# Substitutions in a minibinder against a DUF427 protein

The binder covered a patch of loops and short stretches of strand on a DUF427 domain-containing protein from Alphaproteobacteria, a surface that mixes aromatic rings and prolines with charged side chains. It met this patch mainly through its second and third helices and its C-terminal loop.

Target sequence: MSSHITITPIEGPVSIAAGKISLGESRNALEMREGGYPPVVYVPRGDIAMGKLKRTTRATTCPWKGQASYYSITTPDGVLDNAVWSYEEPKADVAQIAGHLAFYTDRVTVTRG

Starting binder sequence: GFNYSEDELRRMARAVLRMRARRLGLPALPADASDEELRPALAELMRAARRRGESESEYQSLANYFQRHLIPP

Predicted structure:
Amino acid sequence: MSSHITITPIEGPVSIAAGKISLGESRNALEMREGGYPPVVYVPRGDIAMGKLKRTTRATTCPWKGQASYYSITTPDGVLDNAVWSYEEPKADVAQIAGHLAFYTDRVTVTRG
Amino acid sequence: GFNYSEDELRRMARAVLRMRARRLGLPALPADASDEELRPALAELMRAARRRGESESEYQSLANYFQRHLIPP
């Protein structure tokens, strides 16, 4: 009960795309499970085309994970505002996601395998 | 069309959460529920939706909607 968040490595490749634009591919992605929610894929920022992302001023705080920063994605069809988040200094229980990005899957396609 | 403000989208998302919780037979959520009350309520709603067999796509769409507008990821 005290830990409702688990983080496990994802075996195999994970590909990230916004429409037809590839944002990257990783073999070092993590899966976070937080009770009741769908799994969330966290990808090392080193595996993402960060030049297509712009950090925004949006910030939110999760009591268990810390403060999230946000990024928008620039595509030929427009800007996907705040479609990416990252816990830059995550709390100790989720320290593994430091330096990783996660994506709203209604705007960003995350594909395993 | 007109863009909704963040506050308007949050109010709408709160109303949708309460409506869906009612449809799933979950306890009533106070209209003025705090963020700390909303996060476990959404988690409970997501578990109930999974138990009722909603598709993975609908399940993920629901989570994306609420986590974008109401409850931080």

All structures and binding outcomes here were computed, not measured. Each variant was built on and compared with the baseline, meaning the best design up to that point.

## Helices 2 and 3 against the target's loops

Following L42F/R68Y, predicted binding to the target was enhanced, and the pair entered the baseline. On helix 2, F42 lay against target Y37, as leucine had. On helix 3, R68 had formed a salt bridge with target D106 but sat close to the like charge of target R107. Y68 kept the packing against target Y104 and R107, added target N82, and made backbone hydrogen bonds with target R58 and D81. A neutral ring may have relieved repulsion, although the gain could not be assigned to either substitution alone.

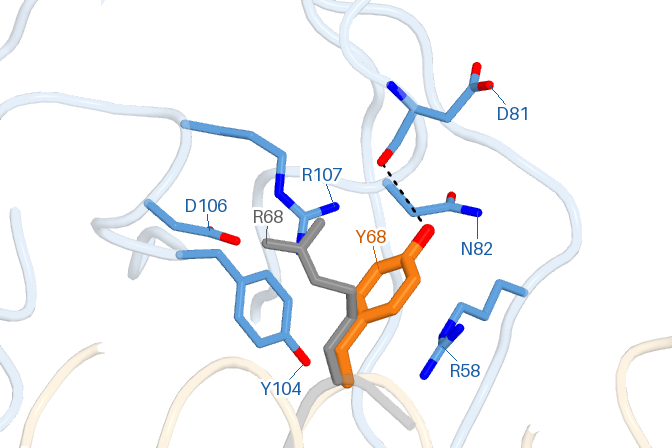
R68Y beside target R58, D81, N82, Y104, D106 and R107, with the old side chain gray, the new one orange and target residues blue. Throughout, dashed lines are the polar contacts of just the one model drawn; the discussion ignores those that don't recur across predictions.

Y59F made predicted binding weaker, so tyrosine stayed. Binder Y59, on helix 3, had hydrogen-bonded to the backbone of target G36 and rested on target P38. Phenylalanine, lacking the hydroxyl, lost that bond and only grazed the proline, while binder R39 lost its contacts with target Y37. The hydroxyl probably helped to seat an aromatic ring here.

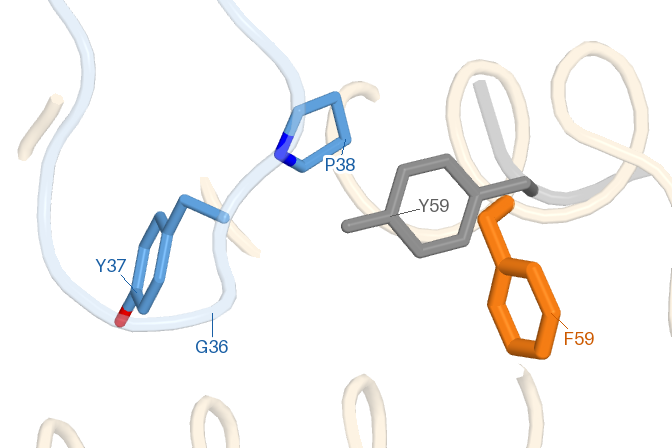
Y59F beside target G36, Y37 and P38.

With Y68E in place, the target was predicted to be engaged far worse than by the baseline, and no reliable bound structure emerged. Glutamate removed the ring that had lain against target N82, Y104 and R107. It may also have been repelled by target D81 and D106, despite the arginines nearby.

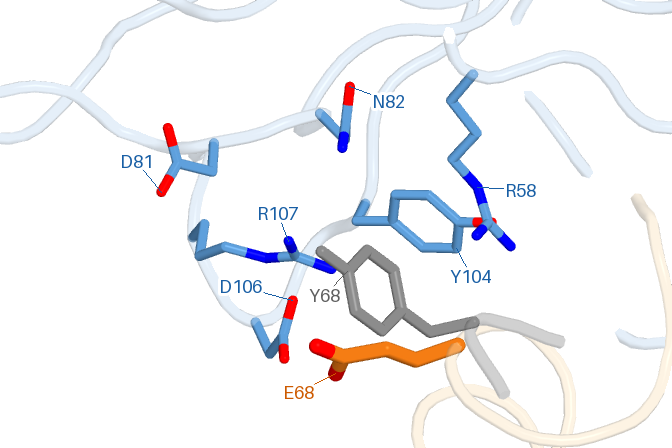
Y68E among target R58, D81, N82, Y104, D106 and R107.

For P40E/F42L, modelled binding deteriorated sharply versus the baseline, and the binder could not be placed with confidence. Binder P40 had made no steady target contact, while F42 had leaned on target Y37. Exchanging proline for an acid could have altered the shape or electrostatics of helix 2, but this variant did not separate the two substitutions.

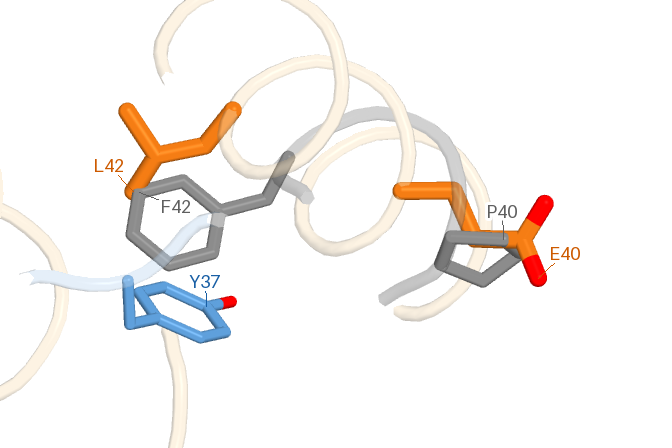
P40E/F42L shown with target Y37.

Against the target, M46G made for a far worse predicted binder, with no dependable binding geometry. Binder M46 had reached from helix 2 to target P38. Glycine leaves no side chain to cover that proline and also tends to destabilize helices, so both effects may have contributed.

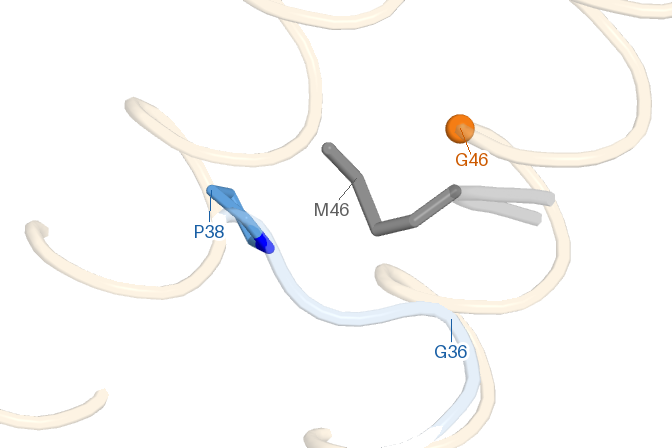
M46G, laid onto the earlier design's pose, beside target G36 and P38.

Following Y59R, computed binding was enhanced, and this became the baseline. Arginine gave up tyrosine's hydrogen bond to target G36 and its packing against target P38 without finding a steady partner. Binder Q60 came to rest on that proline, but it had also done so with Y59F, and some contacts were lost elsewhere. The contacts did not explain the gain, though the tyrosine's hydrogen bond was evidently dispensable.

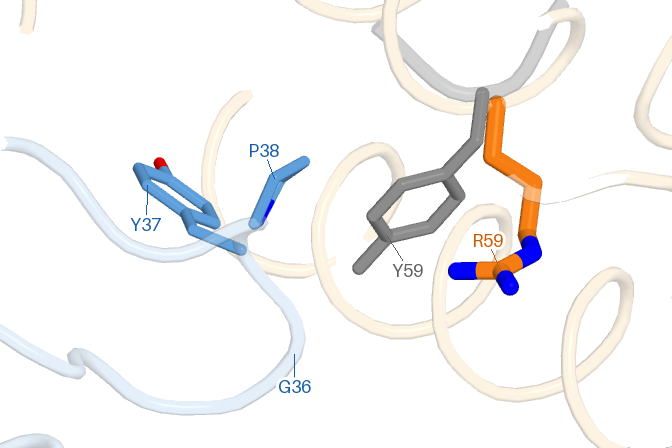
Y59R beside target G36, Y37 and P38.

## The C-terminal loop and neighbouring helix positions

R39W/P72Q made predicted binding much weaker. Binder R39, on helix 2, had hydrogen-bonded to target Y37 and lain along target C62 and P63; tryptophan kept only the cysteine contact. In the C-terminal loop, Q72 touched target T60, as proline had, and added target T61. Binder N64 lost its hydrogen bond to the backbone of target T105. A bulky indole or a more flexible tail could each have been responsible.

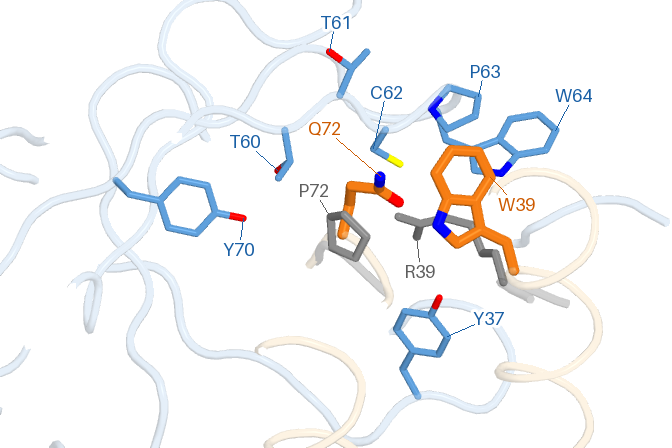
R39W/P72Q with target Y37, T60, T61, C62, P63, W64 and Y70.

With Q67Y in place, modelled engagement was far worse than the baseline's, and the complex had no trustworthy arrangement. Binder Q67, on helix 3, had linked two target loops by packing against target Y37 and making a backbone hydrogen bond with target Y104. A rigid ring probably could not fit where the slimmer amide had.

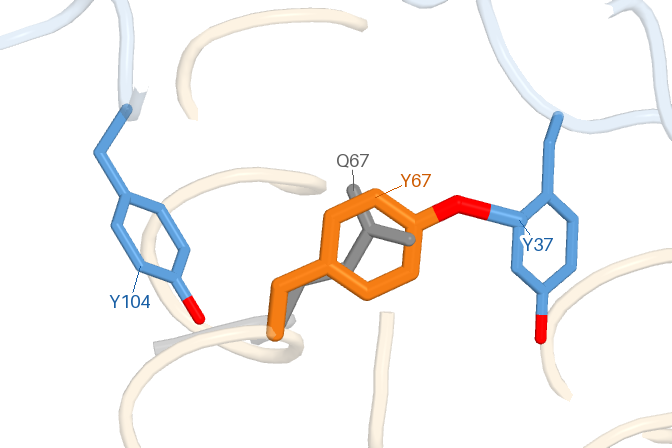
Q67Y beside target Y37 and Y104.

For Q60W, predicted binding fell steeply versus the baseline. Binder Q60, earlier on the same helix, had rested against target P38. Tryptophan often stacks well on proline, but here it may have been too large. That remained a guess, because the variant's position on the target was uncertain.

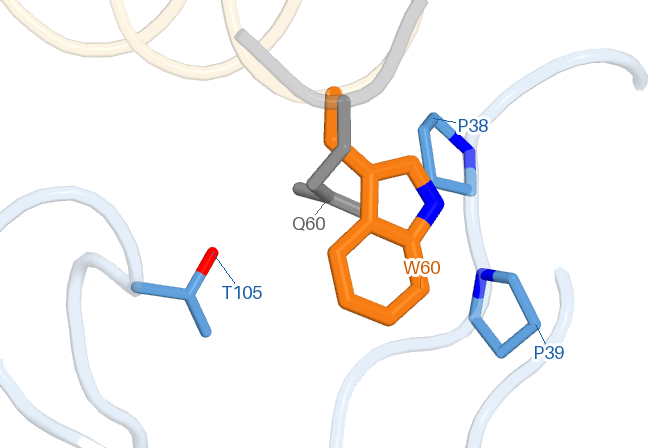
Q60W near target P38, P39 and T105.

Against the target, P73M made for a much poorer binder in the computation, again without a convincing bound structure. The binder's terminal proline had sat against target W85 and made a backbone hydrogen bond with target Y87. Methionine is also nonpolar, so the loss suggested that proline's compact ring or restricted backbone mattered. The baseline still carried L42F/Y59R/R68Y.

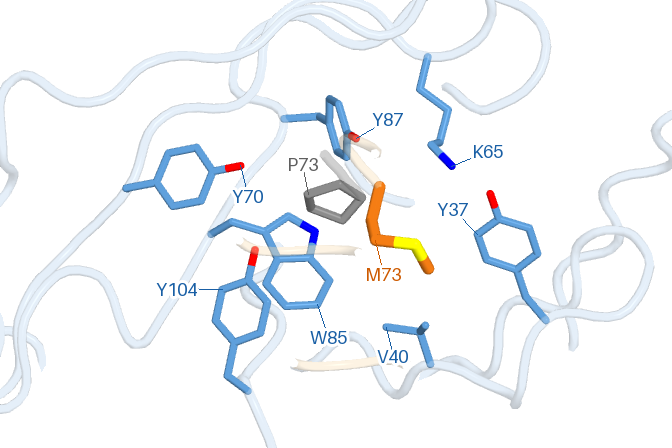
P73M with target residues including K65, Y70, W85, Y87 and Y104.

## Helix 2 beside target Y37 and C62

Following F42L, predicted binding was enhanced, and the starting leucine returned to the baseline. Both side chains contacted target Y37, but with leucine, binder M46 also reached that ring while binder A43 left it. Binder R39 no longer sat near the positive charge of target K65. The smaller residue probably let helix 2 settle more comfortably. This pointed to P40E as the likely problem in P40E/F42L, although that variant had also differed at binder position 59.

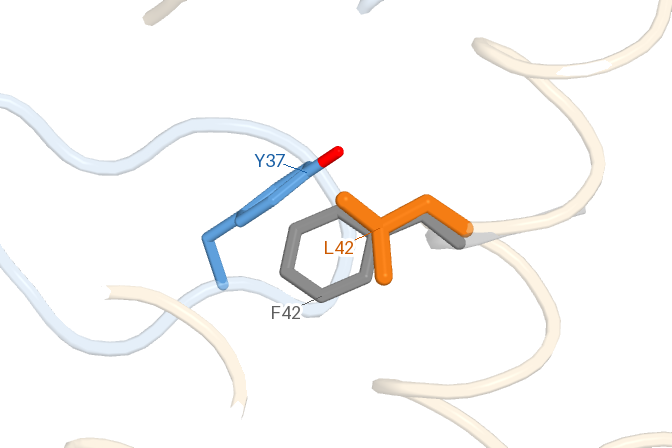
F42L beside target Y37.

R39N made computed binding far weaker. Arginine had stretched along target C62 and P63, whereas asparagine merely brushed target Y37. On helix 3, binder A63 lost target P38, and binder N64 lost its bond to the backbone of target T105. Since R39 had no salt bridge in this baseline, its value plausibly lay in its reach and the packing offered by its long side chain.

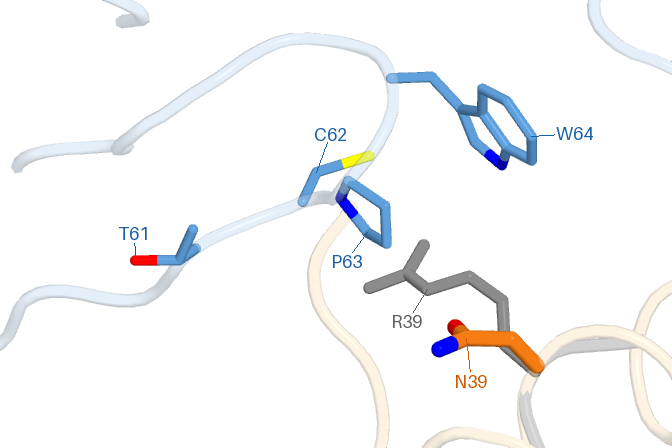
R39N near target T61, C62, P63 and W64.

## The target Y104 patch and the rest of the binding face

With Y68F/P73I in place, the target was predicted to be held far less well than by the baseline. F68 kept tyrosine's packing but, without a hydroxyl, lost the hydrogen bond to the backbone of target D81. I73 touched target W85, Y87 and Y104, and its backbone hydrogen bond moved to target K65. Binder R39 gained a salt bridge with target E34 but left target P63, and binder M46 left target Y37. The added contacts evidently did not compensate, and either substitution could have caused the loss.

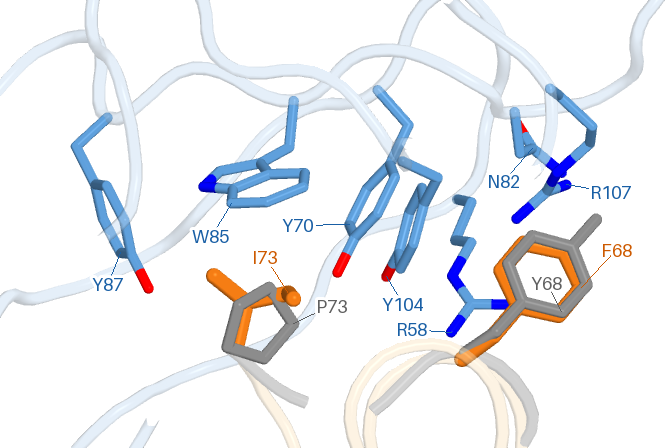
Y68F/P73I with target R58, Y70, N82, W85, Y87, Y104 and R107.

For L42F/R47A, modelled binding deteriorated greatly versus the baseline. F42 again lay against target Y37. Binder R47 had only skimmed target G35 and G36, and alanine still skimmed the latter. Undoing the favorable F42L probably accounted for some of the drop. The arginine might have contributed through charge or by supporting the binder's fold, but the contacts did not explain so large a loss.

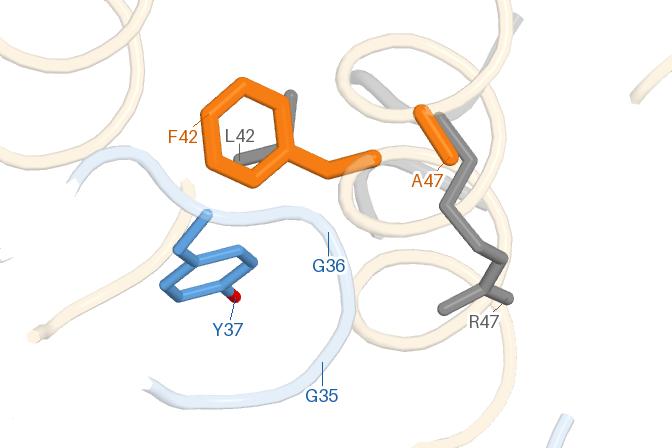
L42F/R47A beside target G35, G36 and Y37.

Against the target, R39H/Y68R made for a far worse predicted binder. H39 left target C62 and P63 for target E34, Y37 and W64. R68 recovered the salt bridge with target D106, but sat near the like charge of target R107 and lacked tyrosine's packing and its bond to target D81. The result agreed with the earlier variants at both positions without showing which substitution cost more.

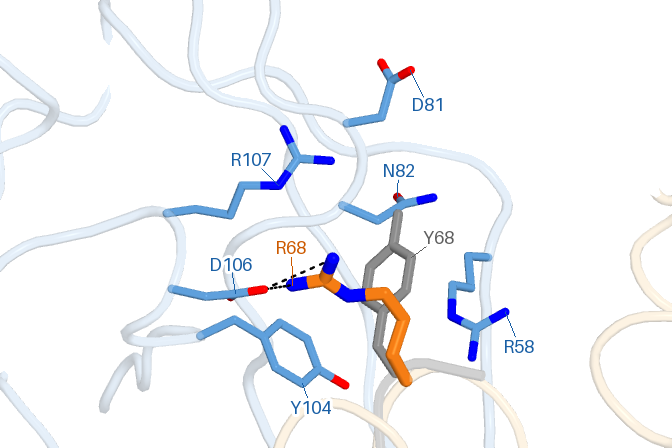
Y68R among target R58, D81, N82, Y104, D106 and R107.

Following M46Q/Y68Q, predicted binding was greatly reduced, and the baseline stood. Binder M46 had covered target G36, Y37 and P38, whereas Q46 touched only the glycine. Q68 retained only target Y104 from tyrosine's network, and binder N64 lost contact with target D106 and the backbone of target T105. Polar amides seemed poor replacements for these packing side chains, though their effects were not separated.

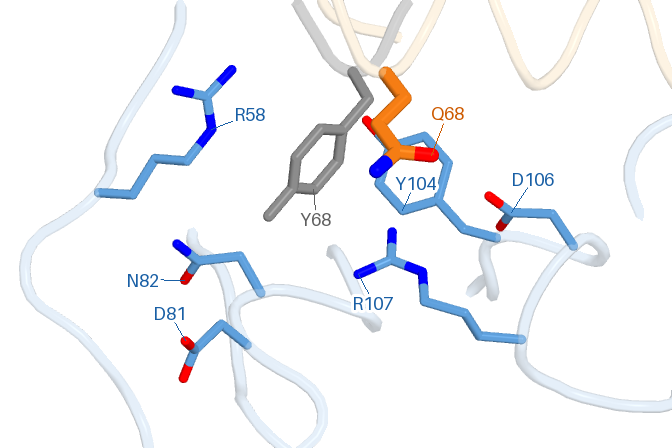
Y68Q among target R58, D81, N82, Y104, D106 and R107.

## The interface as a whole

The best design differed from the start only by Y59R/R68Y, since binder position 42 had returned to leucine. It was predicted to bind far better than the starting design, with a confidently modelled interface.

Final binder sequence: GFNYSEDELRRMARAVLRMRARRLGLPALPADASDEELRPALAELMRAARRRGESESERQSLANYFQYHLIPP

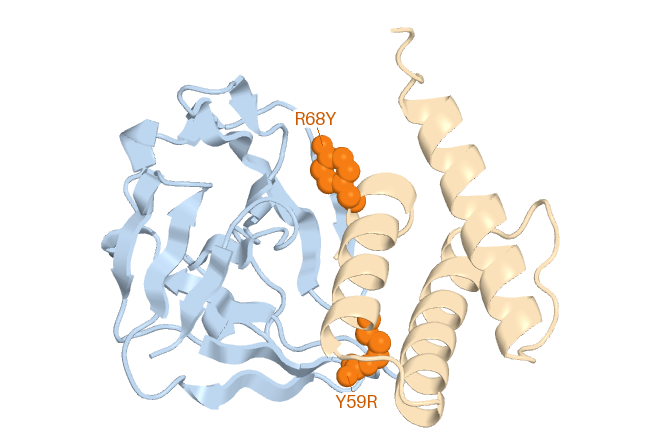
The whole final complex, with the target pale blue, the binder pale orange and the Y59R/R68Y side chains as orange spheres.

The predictions favored a binder that covered target Y37 and P38 with nonaromatic side chains: L42 and M46 from helix 2, and Q60, A63 and Q67 from helix 3. At binder position 68 they favored tyrosine, which offered a neutral ring for target N82, Y104 and R107 and a hydroxyl for the backbone of target D81. They also preferred a long arginine at binder position 39, against target C62 and P63, and a compact proline at binder position 73, against target W85. Binder N64 hydrogen-bonded to the backbone of target T105, a link missing from several poor variants but never tested directly. At binder position 59, arginine ranked above both aromatics despite having no steady contact.

The substitutions to avoid, on these predictions, were large rings at binder positions 60 and 67, glycine at 46, a short side chain at 39, an acid at 68 and methionine in place of the terminal proline. Binder P40, R47 and P72 were changed only in pairs that fared badly, so keeping them was the cautious choice, on weaker evidence.